User: The target is an antibiotic biosynthesis monooxygenase from Actinomycetes.

Target sequence: MYVCVNRIRVIGSTEEYERVYREGSDFMATLPGHVRHKLLRSQREPAVYFSVAEWTDAESYRRMCEVPKVREIFDQVSDIIELENHECLIAYQGE

Starting binder: SKEALEKFKAELKERAKKFISGDFTEEDAKELAEFVKKNYEKFSPEEREETIKALKRRFFLMPDLLDYLLKAIQ

Backbone model:
């Protein structure tokens, strides 16, 4: 299980960011190796989100990144976000 | 300068379009890296930090390209 966690600060419309995220998540769900996505709104930092995306392996994540349509969808909001990407393996998972 | 940083960001956005489609070569990546490095070397510490942020938001779905660009400015 390969987990990508992004911290996103939206410096423009949060409504537009959420709309684009839904569009991108819906498309990514059709790709091989997709497990699930969550977009989390921070309750302590205004306009900060965390996305948590689970893929079966690093290869399926890497292949998703190479799909032009994925890039095109998220480019719609590149001007209104600041992003930190973290590629992770699960160190522990409780019940 | 602020003007130079904003001009760089606009040009970066324009150049990034070729890479979004996936229609690019290794030479395209080298040209982009030289463009970024040339500007980065002239920037203040604060403008360099903004440059790194701009690279990350533009290329996070192109991790190999992003790593290449970030190494070029080391």
């Amino acid at each position: 299980m390969y987990v990508c966690v992004n911290r996103i600060r939206v410096i423009g419309s949060t409504e537009e960011y959420e709309r684009v995220y839904r569009e991108g998540s819906d498309f990514m769900a059709t790709l091989p190796g997709h497990v699930r996505h969550k977009l989390l709104r921070s309750q302590r930092e205004p306009a900060v989100y965390f996305s948590v995306a689970e893929w079966t392996d690093a290869e399926s994540y890497r292949r998703m990144c190479e799909v032009p349509k994925v890039r095109e969808i998220f480019d719609q909001v590149s001007d209104i976000i600041e992003l930190e990407n973290h590629e992770c393996l699960i160190a522990y998972q409780g019940e | 300068s602020k003007e130079a940083l904003e001009k760089f960001k606009a040009e970066l956005k324009e150049r990034a379009k070729k890479f979004i489609s996936g229609d690019f070569t290794e030479e395209d990546a080298k040209e982009l890296a030289e463009f970024v490095k040339k500007n980065y070397e002239k920037f203040s510490p604060e403008e360099r930090e903004e440059t790194i942020k701009a690279l990350k938001r533009r290329f996070f779905l192109m991790p190999d390209l992003l790593d290449y660009l970030l190494k070029a400015i080391q």

Expert: All structures and binding effects discussed here are predicted by computation, and none is measured.

User: What does S21A+M62L do?

Expert: Predicted binding is stronger. In the binder's first helix, S21 only grazes target P68, while A21 also brushes R71 and E72. Loop residue L62 rests against target R71, as M62 did, and binder F19 loses a backbone hydrogen bond to that arginine. These small shifts don't reveal which mutation helps. Both enter the parent sequence.

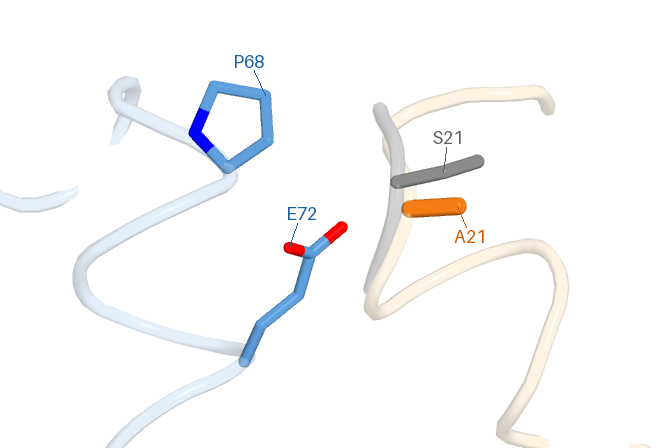
S21A near target P68 and E72, with the old side chain gray, the new one orange and target residues blue. Here and below, any dashes link polar atoms that lie close in one sampled model; only those that persist from model to model count as bonds in the text.

User: What about I20Y+L61F?

Expert: Computed binding goes down sharply, and no reliable pose emerges. In the parent, binder I20 lies against target R71, E72 and D75, with a backbone hydrogen bond to R71. Binder loop residue L61 nestles among target M64, V70, R71 and F74. Aromatic rings may be too bulky for one or both sites. The parent stays.

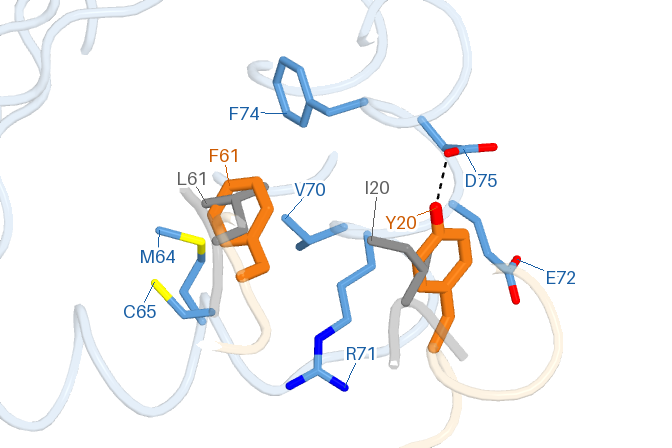
L61F and I20Y with target M64, C65, V70, R71, E72, F74 and D75.

User: How does K9Q+E27Q+R57A fare?

Expert: Predicted affinity increases greatly. Binder positions 9 and 27 have no stable target contact before or after. In helix 3, A57 keeps the arginine's packing against target I81 but loses its backbone hydrogen bond to S78. Binder K53 now packs against target E82, although E50 also approaches that like charge. A smaller residue at 57 may let the helix settle better, but its effect isn't isolated. All three mutations carry forward.

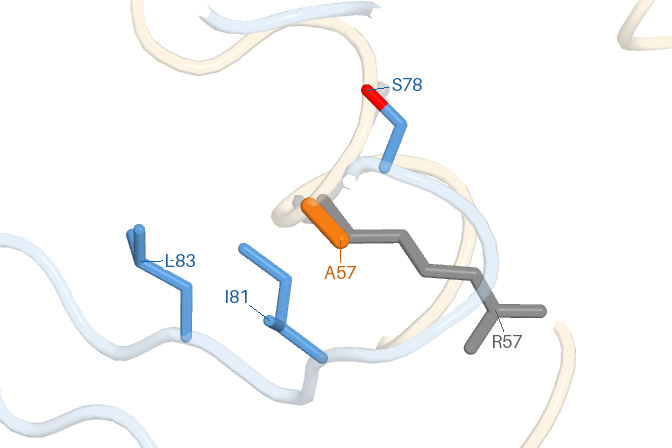
R57A beside target S78, I81 and L83.

User: And F35W+K42S+A54I?

Expert: Computed binding goes up. None of these positions, in binder helices 2 and 3, steadily touches the target with either residue. Elsewhere, binder Q9 now packs against and hydrogen-bonds to target D79, and A57 regains the backbone bond to S78. The effect may be indirect, through how the binder's helices sit together. This becomes the parent sequence.

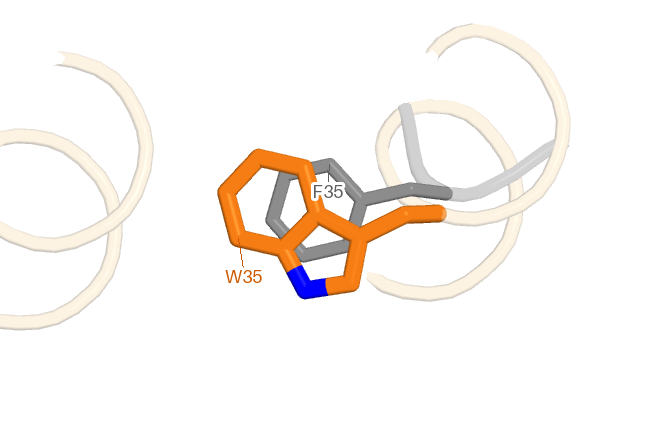
F35W, with no target residue near enough to draw.

User: What happens with K53E+K56R+L61A?

Expert: Predicted binding is much weaker, with no dependable pose. Binder K53 forms a salt bridge with target E82, which glutamate would probably repel. Alanine at 61 would leave much of the leucine's hydrophobic site empty, while binder K56 only skims target L83. The parent is kept.

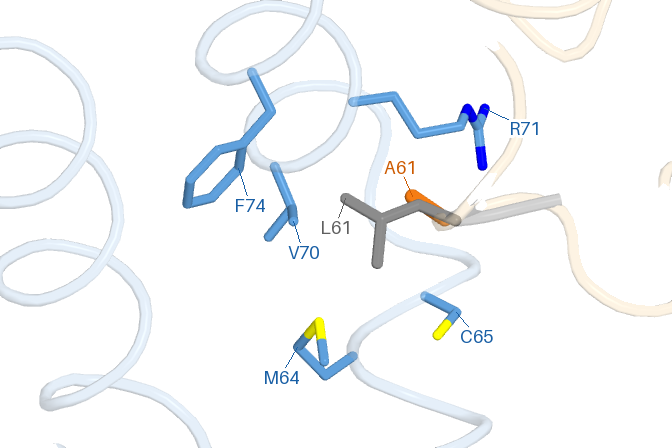
L61A with target M64, C65, V70, R71 and F74.

User: What is the result of F19T+A21V+K56V?

Expert: Predicted affinity decreases steeply, and the binder's placement becomes uncertain. All three original residues touch the target only lightly: F19 at R71, A21 around P68, and K56 at L83. Those contacts don't explain the loss, though beta-branched threonine and valine could weaken the binder's helices. None is adopted.

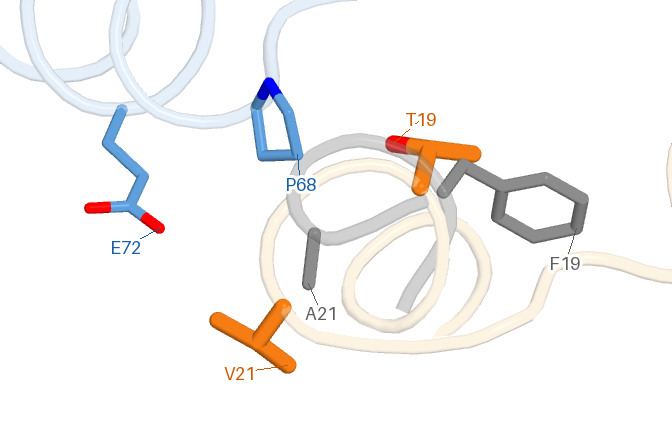
A21V and F19T near target P68 and E72.

User: Next is F19H+R58Y+L61A.

Expert: Computed binding goes far down, without a trustworthy pose. Binder R58, in helix 3, forms salt bridges with target D75 and D79 and leans on S78. Neutral tyrosine cannot replace that charge pairing. The variant also shrinks L61 and alters the peripheral F19, so the cause may be shared. The parent stands.

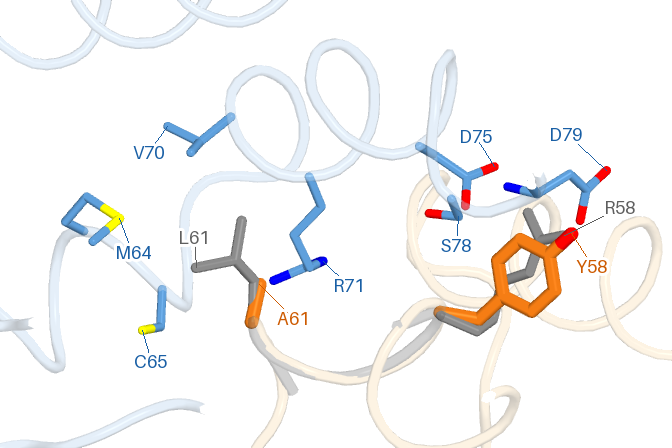
L61A and R58Y, overlaid on the parent's pose, with target M64, C65, V70, R71, D75, S78 and D79.

User: How about F19W+A21M+K56Y?

Expert: Predicted binding is far weaker. Binder W19 gains a backbone hydrogen bond to target R71, but M21 and Y56 touch the target as lightly as their predecessors, and binder Q9 stops packing against target D79. The extra bulk seems to add little, though these changes hardly account for so large a drop. The parent is unchanged.

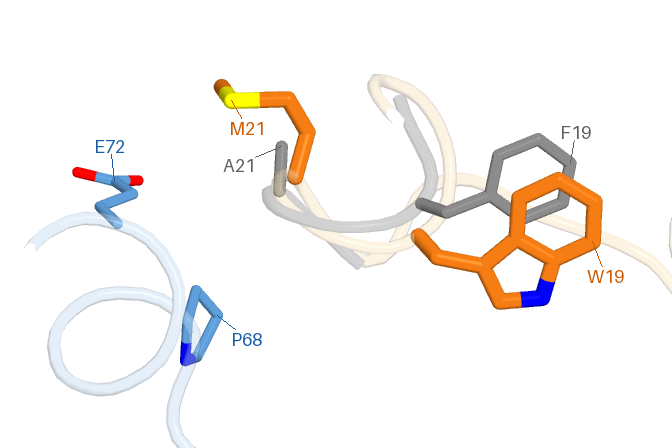
A21M and F19W near target P68 and E72.

User: What comes of K13I+F60M+L62F?

Expert: There is a large decrease in predicted affinity, and no convincing pose. Isoleucine cannot form the salt bridge that binder K13, in helix 1, makes with target D79. In the binder's loop, methionine removes the F60 ring that meets target F74 and L83, and phenylalanine enlarges the residue beside target R71. Any of these could contribute, and none is kept.

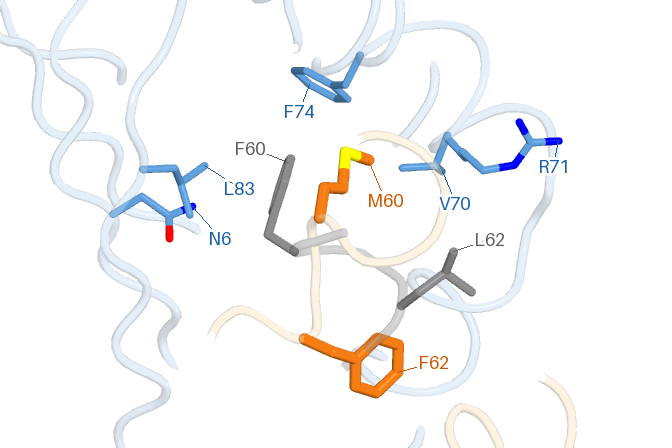
F60M and L62F with target N6, V70, R71, F74 and L83.

User: And F60Y+L62N+P63L?

Expert: Computed binding goes down. Binder Y60 retains contact with target L83 but loses F74, perhaps because its hydroxyl suits that nonpolar site poorly. Binder N62 still meets target R71. Binder P63, at the start of helix 4, packs against target R62, whereas L63 only grazes target Y61, R62 and E87. Nearby contacts rearrange too, with binder L61 trading target M64 for C65. The parent remains.

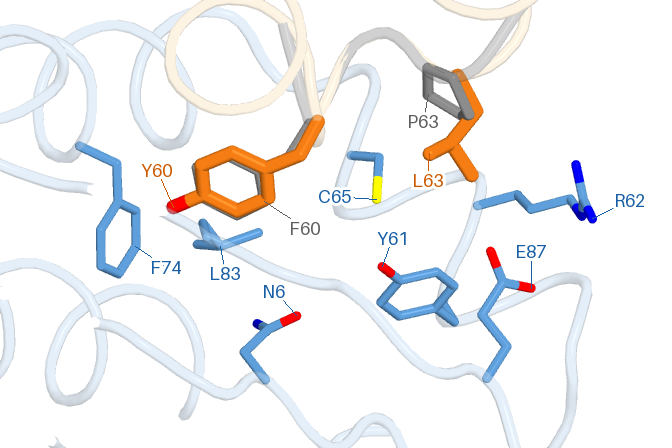
F60Y and P63L with target N6, Y61, R62, C65, F74, L83 and E87.

User: What does A21S+I54S+A57R give?

Expert: Predicted binding becomes much weaker. Binder S21 keeps alanine's light contacts, and position 54 still has no steady ones. R57, however, only skims target S78 and I81, where A57 has a backbone hydrogen bond and close packing. Binder Q9 also lets go of target D79, and K53 stops packing against target E82. Together with the earlier gain on removing this arginine, that suggests a small residue suits 57, though it never changes alone. The parent is retained.

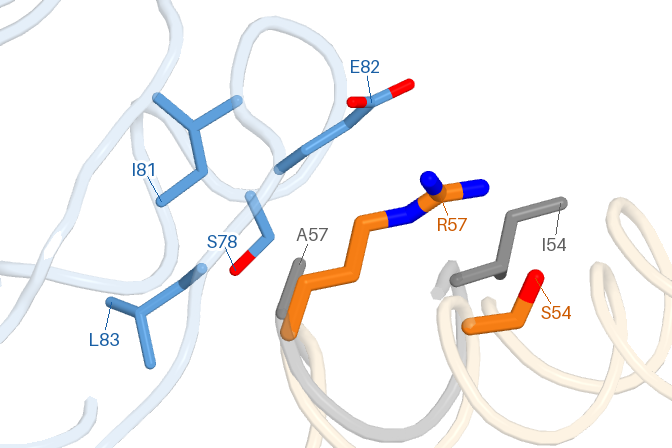
A57R and I54S with target S78, I81, E82 and L83.

User: How does Q9D+R58Y+L61I turn out?

Expert: Predicted affinity decreases heavily, leaving no credible pose. Aspartate at binder position 9 would put a negative charge by target D79, just as R58Y removes a positive partner for it. Isoleucine at 61 is as large as leucine but branches differently, so it may fit poorly beside target V70 and F74. These mutations are dropped.

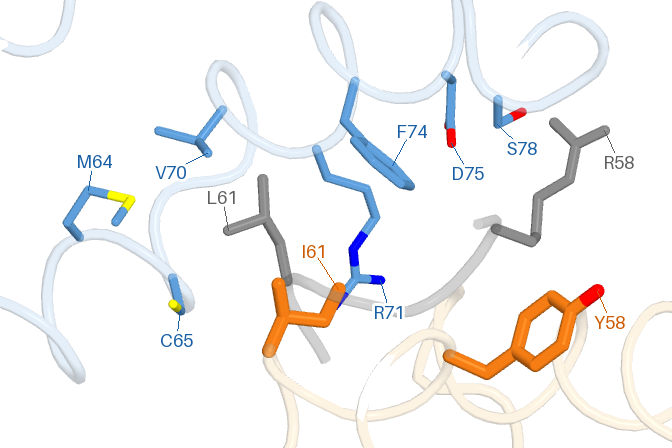
L61I and R58Y with target M64, C65, V70, R71, F74, D75 and S78.

User: What about K13H+G22K+L61V?

Expert: Computed binding goes down a long way, and the pose is unresolved. Histidine is shorter than binder K13 and mostly neutral, making it an unlikely salt-bridge partner for target D79. Lysine at binder loop position 22 brings a like charge near target R71, which the glycine just brushes. Valine has less reach than L61 into the hydrophobic site. The parent holds.

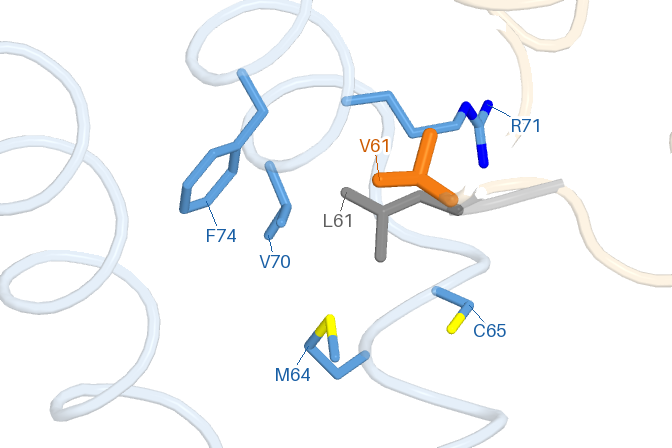
L61V, overlaid on the parent's pose, with target M64, C65, V70, R71 and F74.

User: What is the effect of F19Y+A21V+D64E?

Expert: Predicted binding is weaker. In helix 4, binder D64 forms a salt bridge with target R62, while E64 makes no stable contact, suggesting that length matters as well as charge. Binder V21 loses its light touch on target R71, and Q9 its packing on target D79. Binder Y19 and L61 gain backbone hydrogen bonds to R71, which apparently don't compensate. The parent stays as it is.

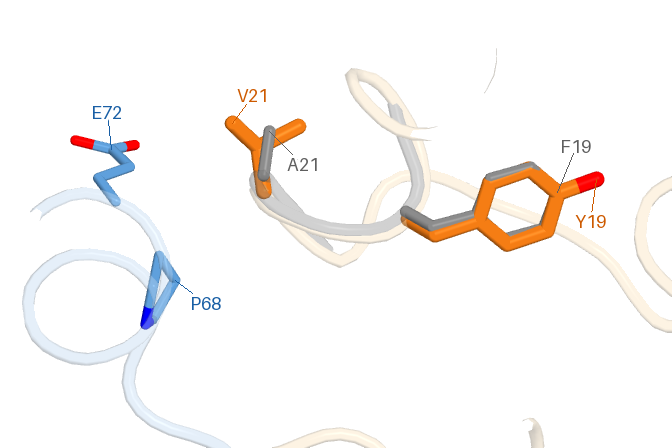
A21V and F19Y near target P68 and E72.

User: And G22D+L61N?

Expert: Predicted affinity decreases markedly, and the binder cannot be placed with confidence. Asparagine puts a polar amide where binder L61 meets target M64, V70 and F74. Aspartate at 22 could in principle pair with target R71, but the binder's loop may need glycine's flexibility. Neither carries forward.

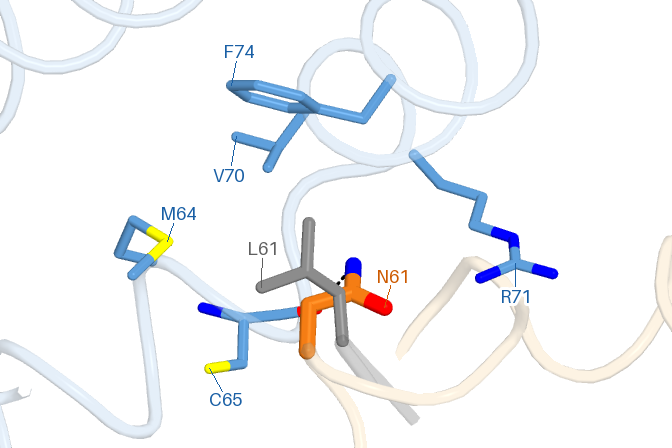
L61N with target M64, C65, V70, R71 and F74.

User: What happens with Q9H+A21L+R58M?

Expert: Computed binding goes down substantially, with no reliable pose. Methionine keeps much of binder R58's length but lacks its charge for target D75 and D79. Histidine may not reproduce binder Q9's hydrogen bond to D79, and leucine adds bulk near target P68. Lost charge pairing is a plausible but unisolated cause. The parent is kept.

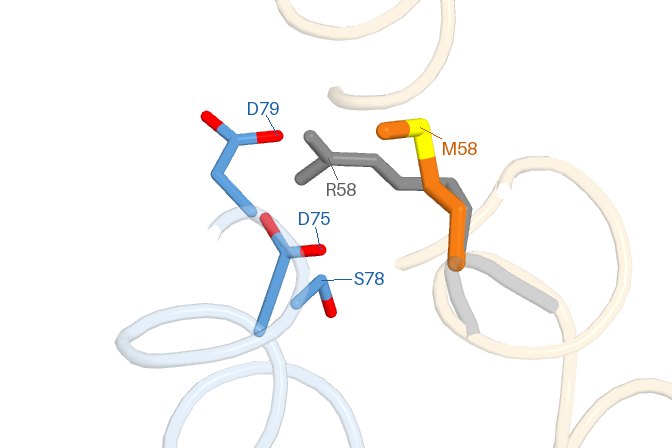
R58M, overlaid on the parent's pose, with target D75, S78 and D79.

User: How does A57M+P63Y do?

Expert: Predicted binding is far weaker, and the pose is in doubt. Methionine may crowd target S78 and I81, where binder A57 sits closely. Tyrosine replaces the proline that packs against target R62 and probably shapes the turn into the binder's fourth helix. Both are discarded.

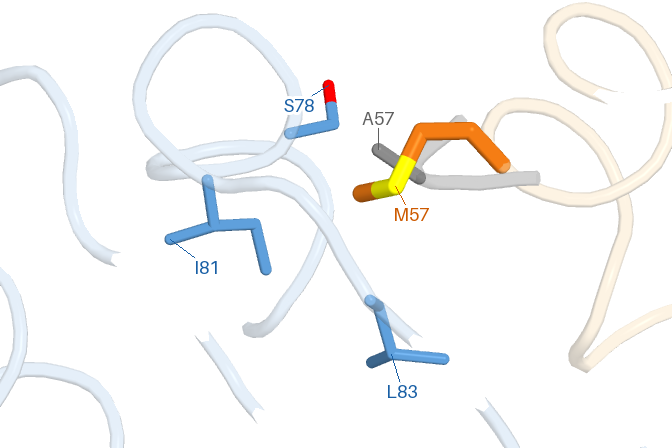
A57M beside target S78, I81 and L83.

User: Which design is best overall, and what does this target want?

Expert: The best is the parent sequence from step 4, carrying K9Q+S21A+E27Q+F35W+K42S+A54I+R57A+M62L. Its predicted binding is much stronger than the starting binder's, and its interface is modelled with confidence.

Final binder: SKEALEKFQAELKERAKKFIAGDFTEQDAKELAEWVKKNYESFSPEEREETIKILKARFFLLPDLLDYLLKAIQ

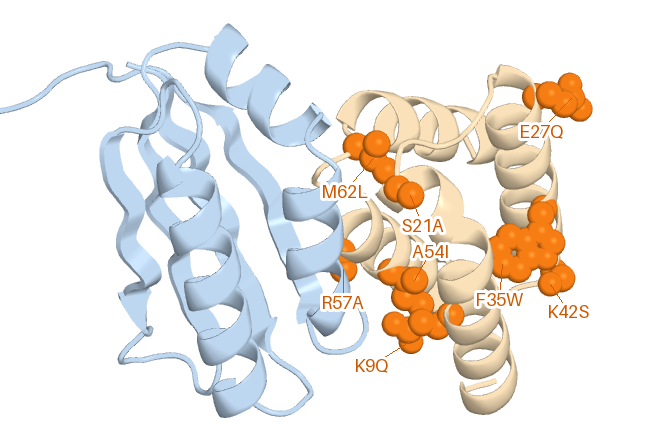
The final complex, with the target pale blue, the binder pale orange and side chains that differ from the start as orange spheres.

Because the mutations come in groups, each position's preference is an inference. The predictions favor a hydrophobic center, with binder L61 among target M64, V70, R71 and F74, and binder F60 against target F74 and L83. Binder I20 and L62 flank target R71, and binder P63 rests on target R62.

Around that center, they favor complementary polar side chains: binder R58 for target D75 and D79, binder K13 and Q9 for D79, binder K53 for target E82, and the short binder D64 for target R62. Small residues appear to suit binder position 57, against target S78 and I81, and position 21, near target P68.

The predictions argue against changing the size, branching or polarity of L61, removing positive charge at 13, 53 or 58, and placing acids opposite target D79 or E82. They also discourage replacing the binder's G22 or P63 and adding bulk at its lightly touching positions 19, 21 and 56.